# Mutating a minibinder against the SurA PpiC domain

Target, the PpiC domain of the chaperone SurA from Xylella fastidiosa: ATEYHARHILVRITEKQKEAEAKAKIDTLRARIAGGADFQTVARESSEDANNSNQGGDLGWFPSDAFGADFGNHVKALADGNVSEPFRSAAGWHIVQRLG

Starting minibinder, 89 residues: SLRREVREYFEEALRRPGFKELPPEYVAVTILNRARIEARRRGDEREARYLRRLMRKVFRQEFKDLEEAKRFVLREIEEFERRRKGGSQ

The predicted pose of the binder on its target:
Amino acid sequence: ATEYHARHILVRITEKQKEAEAKAKIDTLRARIAGGADFQTVARESSEDANNSNQGGDLGWFPSDAFGADFGNHVKALADGNVSEPFRSAAGWHIVQRLG
Amino acid sequence: SLRREVREYFEEALRRPGFKELPPEYVAVTILNRARIEARRRGDEREARYLRRLMRKVFRQEFKDLEEAKRFVLREIEEFERRRKGGSQ
Repeated sequence: ATEYHARHILVRITEKQKEAEAKAKIDTLRARIAGGADFQTVARESSEDANNSNQGGDLGWFPSDAFGADFGNHVKALADGNVSEPFRSAAGWHIVQRLG
Repeated sequence: SLRREVREYFEEALRRPGFKELPPEYVAVTILNRARIEARRRGDEREARYLRRLMRKVFRQEFKDLEEAKRFVLREIEEFERRRKGGSQ
């Protein structure tokens, strides 16, 4: 079965952080990474996924459909080391870096 | 045991406020994947395949909170363990 290794950054949509605000935030984080900021450092500072933010956003190895087909497809589309454009899921806005 | 291992992972998550704010099915899938990685490290492919199937089932659920997800998952694992013991024929 197909598995990936990836790390991600999550920005949630909440009563205090609505859709447009969350999108602006994830776009800012993506731009910082594009400008040379270390993905893991940005994840530790800013990811709202408490499961893994302290570990640089690391999801470990996971089955391609573990977080839904759409999440898996975003990872599949990346070469190892590459970082996605922001994308939406039920959990909020993500950027993902494929590691394997 | 698998049930004890997974219960402990849920207990860790319930003690941390940040986990309660994430979708419960997402947290549960993360916990199950941790157990799946350990099963594969031990060479227990039957358990690893079971956990992969349970992850898919759990991801499709709509849990009220992490406590509900924990109860669902532990019940499923209890059934798996019962069948595994009774399936030695």

The site includes a nonpolar patch formed by target Phe62, Pro63, Ala66 and Phe67, with acidic Glu3 and Asp65 nearby. Binder helices 2 and 3 cover this region. The loop before helix 2 reaches a more polar area containing target Arg12, Asp49 and Asn51.

All structures and binding outcomes here are computed, and none has been tested experimentally. Each candidate adds mutations to the incumbent, the best binder so far.

## The binder loop and helix 2

Candidate 1 is p.Gly18Tyr/p.Phe19Ser. In the loop, Gly18 grazes target Ala50, and Phe19 rests against target Ala50 and Asn51. Predicted affinity is about the same, so the starting design stays. Tyr18 only brushes target Arg12 and Ala50, Ser19 hydrogen-bonds to target Asn51, and binder Glu21 loses its backbone hydrogen bond to target Arg12. The gains and losses may cancel.

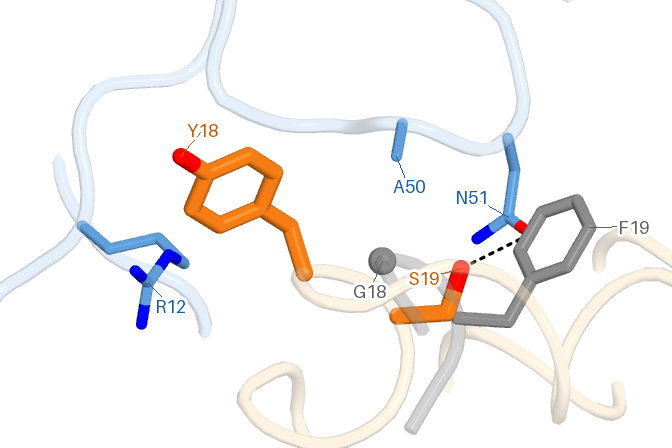
The p.Gly18Tyr/p.Phe19Ser pair near target Arg12, Ala50 and Asn51, with old side chains gray, new ones orange and target residues blue. These views use one predicted model apiece and draw its polar contacts as dashes; only those that persist from model to model count as bonds in the text.

Candidate 2, p.Tyr26Arg/p.Arg36Leu, alters helix 2. Tyr26 hydrogen-bonds to target Asp49 and lies against Phe67, while Arg36 forms a salt bridge with target Glu3 and contacts Pro63. Computed binding goes down sharply, and the pair is dropped. The binder cannot be placed reliably, so its new contacts are unknown. Losing the aromatic ring, the salt bridge or both could be responsible.

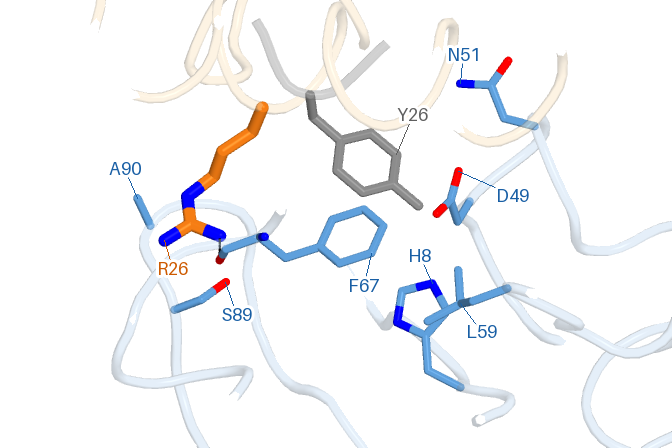
The p.Tyr26Arg site among target residues including Asp49, Leu59 and Phe67.

Candidate 3 carries p.Asn33Leu/p.Arg56Tyr. Asn33 in helix 2 hydrogen-bonds to the backbone of target Trp61 and touches Phe62; Arg56 in helix 3 pairs with target Asp65. Predicted affinity is slightly higher, and this becomes the incumbent. Leu33 meets target Phe62 and Phe67, while Tyr56 contacts target Pro63 and hydrogen-bonds to Asp65. Extra nonpolar contact may narrowly outweigh the lost polar interactions, though neither mutation is tested alone.

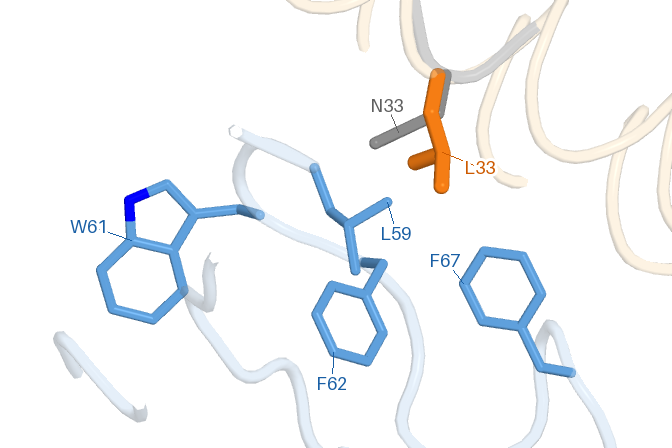
The p.Asn33Leu site with target Leu59, Trp61, Phe62 and Phe67, the old binder superimposed on the new pose.

Candidate 4 is p.Tyr26Met/p.Leu33Met. Tyr26 hydrogen-bonds to target Asp49 and contacts Phe67 and Ala91, and Leu33 sits against target Phe62 and Phe67. The incumbent holds, as predicted affinity is far lower. No dependable pose emerges. Methionine is hydrophobic but flexible, so the loss suggests that shape matters at one or both positions.

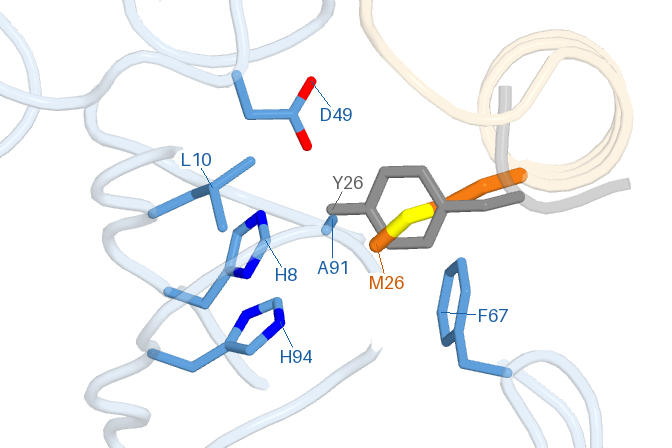
The p.Tyr26Met site, with target residues including Asp49, Phe67, Ala91 and His94.

Candidate 5, p.Glu21Thr/p.Val27Tyr, changes two peripheral residues: loop Glu21 skims target Arg12 and Thr14, and helix 2 Val27 skims target Asn51. Computed binding is essentially level, and neither mutation is kept. Thr21 stays marginal, while Tyr27 reaches target Leu10 and Asp49. Binder Tyr26 switches its hydrogen bond from target Asp49 to His94 and some loop contacts disappear, so the added ring may mostly redistribute interactions.

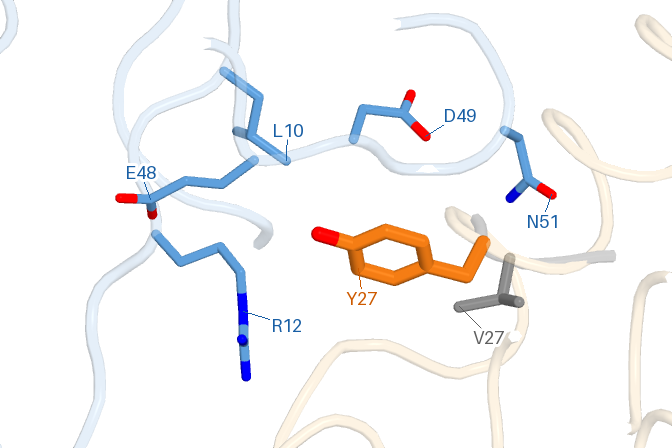
The p.Val27Tyr site beside target Leu10, Arg12, Glu48, Asp49 and Asn51.

Candidate 6 brings p.Val29Arg/p.Leu33Arg to helix 2. Val29 lies against target Ala66 and Phe67, and Leu33 against target Phe62 and Phe67. Predicted affinity is much lower, leaving the incumbent in place. The modelled complex is too uncertain to read, but two long, charged side chains are probably costly to bury against this nonpolar patch.

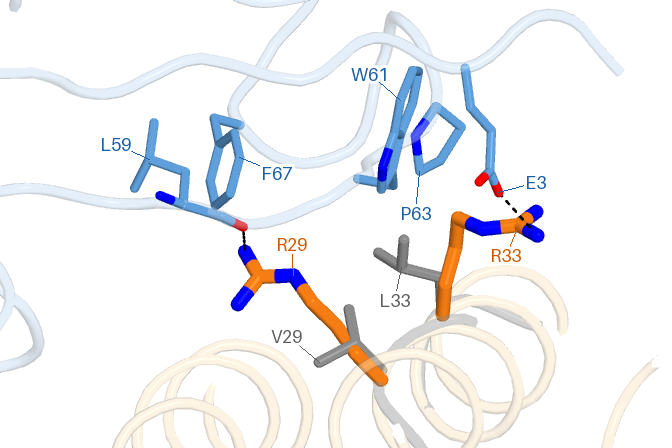
The p.Val29Arg/p.Leu33Arg pair near target Glu3, Leu59, Trp61, Pro63 and Phe67, the old binder overlaid on the new pose.

## Around target Phe67 and Ala91

Candidate 7 is p.Ile37Lys/p.Phe59Tyr. Ile37 in helix 2 touches target Gly60, and Phe59 in helix 3 covers target Phe67 and Gly68. Computed binding goes down steeply, and both are discarded. Lys37 gains a salt bridge to target Asp58 and a hydrogen bond to Gln55. However, Tyr59 leaves target Phe67 to lie along Asp65, Ala66 and Gly68, and binder Arg34 and Tyr56 lose hydrogen bonds. The added hydroxyl may displace the ring, at a cost the new polar contacts cannot repay.

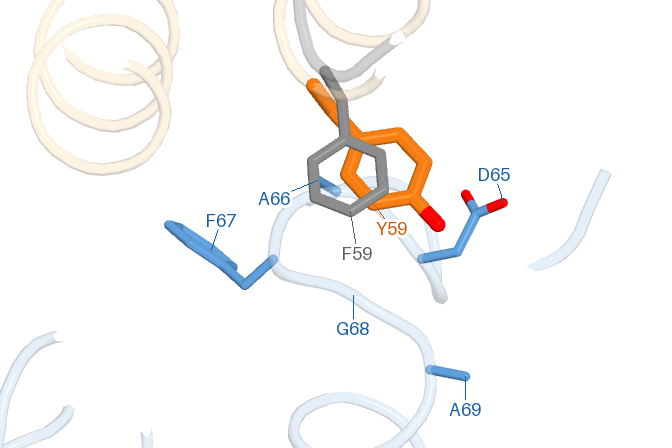
The p.Phe59Tyr site along the target loop from Asp65 to Ala69.

Candidate 8 combines p.Leu22Gln/p.Ser88Gly. Loop residue Leu22 contacts target Arg12 and Ala91, whereas Ser88 in helix 4 has no lasting contact. Predicted affinity is higher, and both mutations carry forward. Gln22 stays against target Arg12 and hydrogen-bonds to the Ala91 backbone, and binder Glu21 settles against target Thr14. Gly88 remains uninvolved, so an amide suited to this polar edge is the likelier explanation, although the pair is never separated.

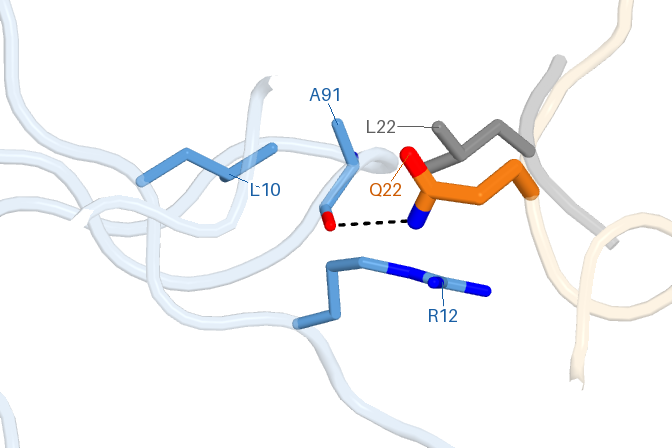
The p.Leu22Gln site with target Leu10, Arg12 and Ala91.

In candidate 9, the mutations are p.Thr30Lys/p.Phe59Lys. Thr30 in helix 2 hydrogen-bonds to target Asn51 and touches Phe67, while Phe59 spans target Ala66, Phe67 and Gly68. Computed binding goes down by a wide margin, so the incumbent stays. There is no trustworthy pose to inspect. Both lysines replace neighbors of target Phe67, where charge is plausibly unwelcome.

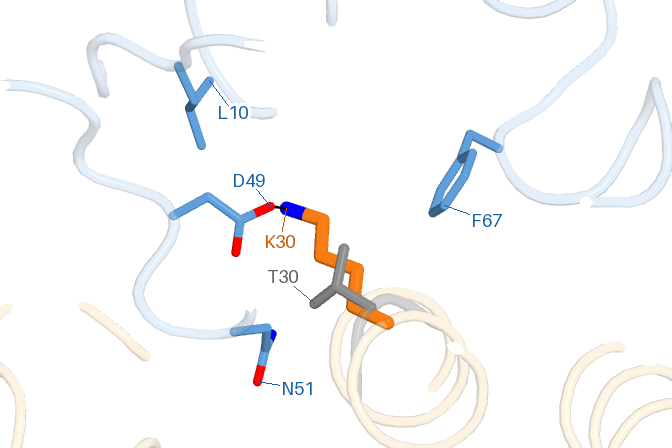
The p.Thr30Lys site near target Leu10, Asp49, Asn51 and Phe67.

Candidate 10 is p.Arg36Tyr/p.Tyr56Arg. Arg36 pairs with target Glu3 and hydrogen-bonds to the Trp61 backbone; Tyr56 contacts target Pro63 and hydrogen-bonds to Asp65. Predicted affinity is far lower, and the pair is set aside. Tyr36 hydrogen-bonds to target Glu3 and touches Pro63, while Arg56 restores the salt bridge to target Asp65. Since the starting design accommodates Arg56, suspicion falls on losing the charge and backbone bond of Arg36.

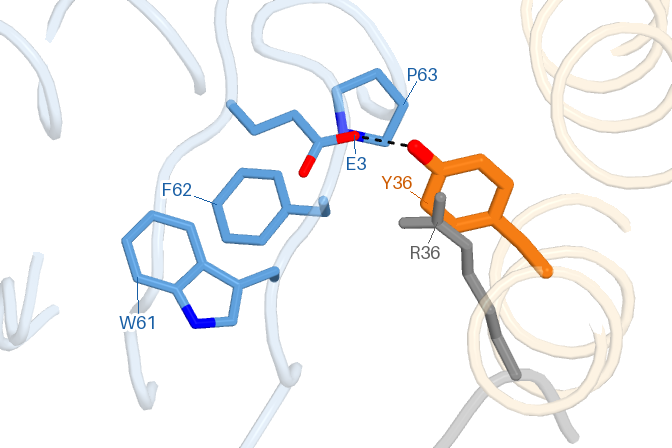
The p.Arg36Tyr site with target Glu3, Trp61, Phe62 and Pro63.

Candidate 11 introduces p.Glu21Arg/p.Tyr26Val. Glu21 touches target Thr14 and hydrogen-bonds to the backbone of Glu15, close to that residue's negative charge. Tyr26 nestles against target Phe67, Ala91 and His94. Computed binding goes down heavily, and the incumbent is retained. The binder's placement is unresolved. Valine is probably too short to replace the ring, though Arg21 may also contribute.

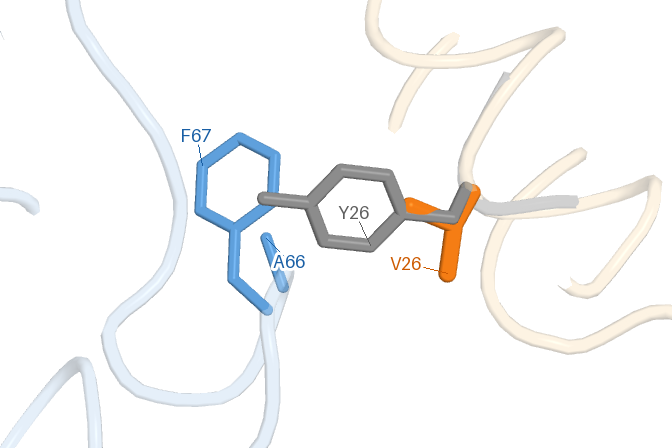
The p.Tyr26Val site with target Ala66 and Phe67, the old binder superimposed on the new pose.

## Along target Asp58 to Gly68

Candidate 12 is p.Val29Ser/p.Leu33Ser. Val29 contacts target Ala66 and Phe67, and Leu33 contacts target Leu59, Phe62 and Phe67. Computed binding goes up, making this the incumbent. Ser29 hydrogen-bonds to the backbone of target Ala66 while still touching Phe67, and Ser33 bonds to the backbone of target Leu59. Binder Met55 takes over target Pro63 from binder Tyr56, which also loses its hydrogen bond to target Asp65. Small hydroxyl side chains may satisfy backbone groups around the patch without crowding it.

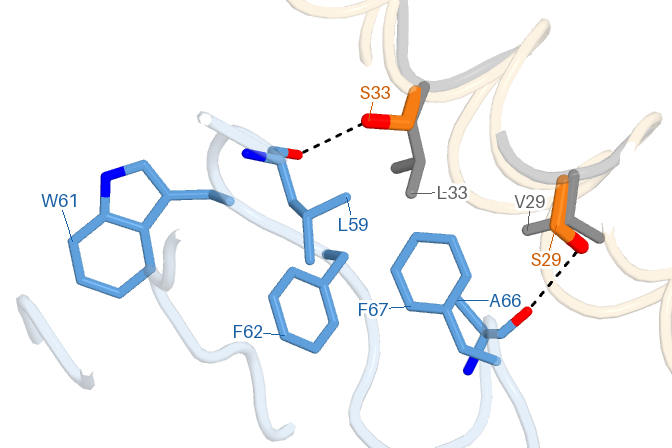
The p.Val29Ser/p.Leu33Ser pair with target Leu59, Trp61, Phe62, Ala66 and Phe67.

Candidate 13 carries p.Gly18Tyr/p.Phe59His. The Gly18 backbone hydrogen-bonds to target Arg12, and Phe59 lies over target Ala66, Phe67 and Gly68. Predicted affinity is much lower, so neither is adopted. Tyr18 leans on target Arg12 and Thr14, while His59 trades the old packing for a hydrogen bond to the backbone of target Asp65. Tyr18 appears tolerated in candidate 1, which points tentatively to the smaller, more polar ring at binder position 59.

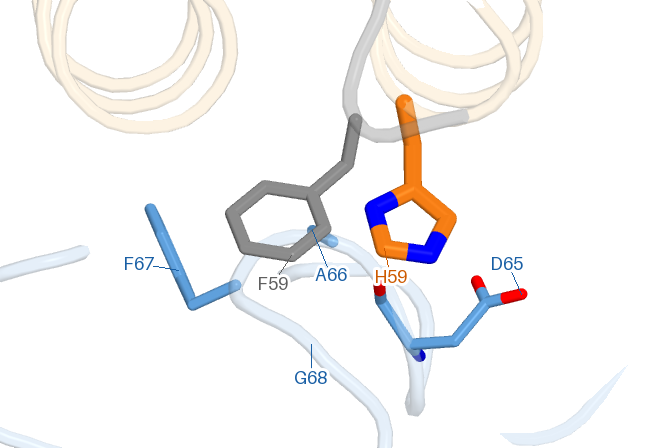
The p.Phe59His site beside target Asp65, Ala66, Phe67 and Gly68.

Candidate 14 is p.Glu21Val/p.Phe59Leu. Glu21 rests on target Thr14 near the like-charged Glu15, and Phe59 again covers target Ala66 to Gly68. The incumbent stands, with computed binding going far down. No reliable arrangement is found. Hydrophobicity without a flat ring may be insufficient at binder position 59, although an effect of Val21 cannot be excluded.

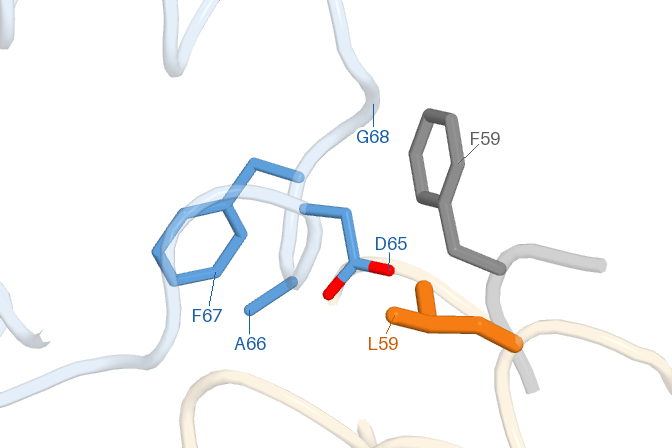
The p.Phe59Leu site along target residues Asp65 to Gly68.

Candidate 15 combines p.Ile37Asn/p.Tyr56Arg. Ile37 lies along target Asp58, Leu59 and Gly60, and Tyr56 touches target Asp65. Predicted affinity hardly moves, and the incumbent remains. Asn37 makes only glancing contact, and binder Ser33 loses its bond to target Leu59. Arg56 contacts target Pro63 and forms a salt bridge with Asp65, which may offset those losses.

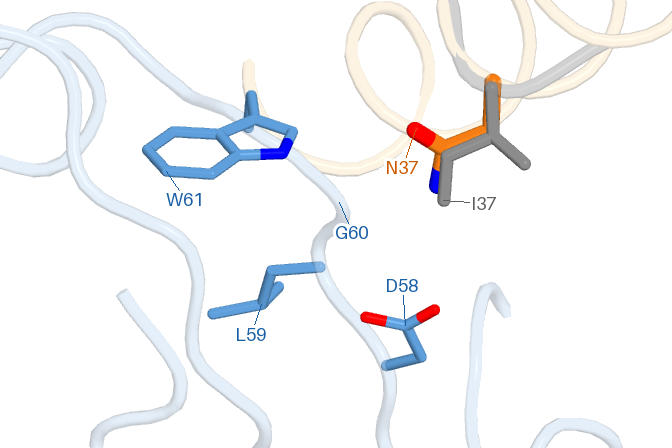
The p.Ile37Asn site with target Asp58, Leu59, Gly60 and Trp61.

## The whole interface

The best design is candidate 12, with far higher predicted affinity than the start. Its net mutations are p.Leu22Gln/p.Val29Ser/p.Asn33Ser/p.Arg56Tyr/p.Ser88Gly, and its interface is modelled with confidence.

Final sequence: SLRREVREYFEEALRRPGFKEQPPEYVASTILSRARIEARRRGDEREARYLRRLMYKVFRQEFKDLEEAKRFVLREIEEFERRRKGGGQ

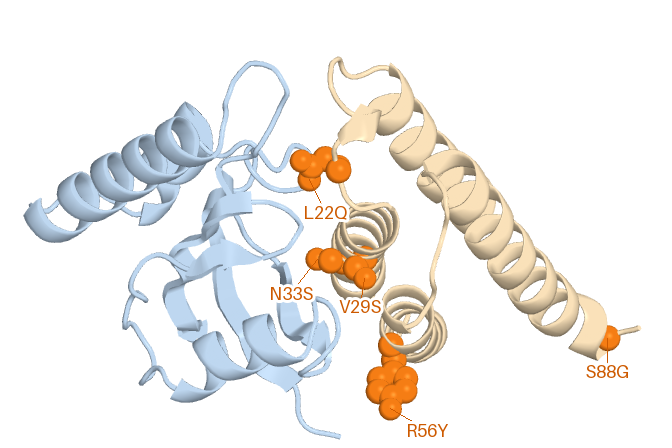
The final complex, with the target pale blue, the binder pale orange and side chains that differ from the start as orange spheres.

The predictions favor two aromatic anchors around target Phe67: binder Tyr26, which also meets target Ala91 and His94, and binder Phe59, which also covers target Ala66 and Gly68. Every candidate replacing either has far lower predicted affinity, though each also carries a second mutation.

Along helix 2, they favor small hydroxyl residues. Binder Ser29 and Ser33, introduced together, bond to the target backbone, and Thr30 bonds to target Asn51. Arginine appears preferred at binder position 36, opposite target Glu3. Glutamine seems to suit binder position 22 beside target Arg12, although its hydrogen bond to target Ala91 is absent from the final model. Binder position 56 accommodates tyrosine or arginine against target Asp65, and positions 18, 19, 21, 27 and 37 each tolerate a change in at least one pairing.

The predictions argue against replacing either anchor, even with a similar side chain, against removing binder Arg36, and against crowding target Phe67 with long, positively charged residues.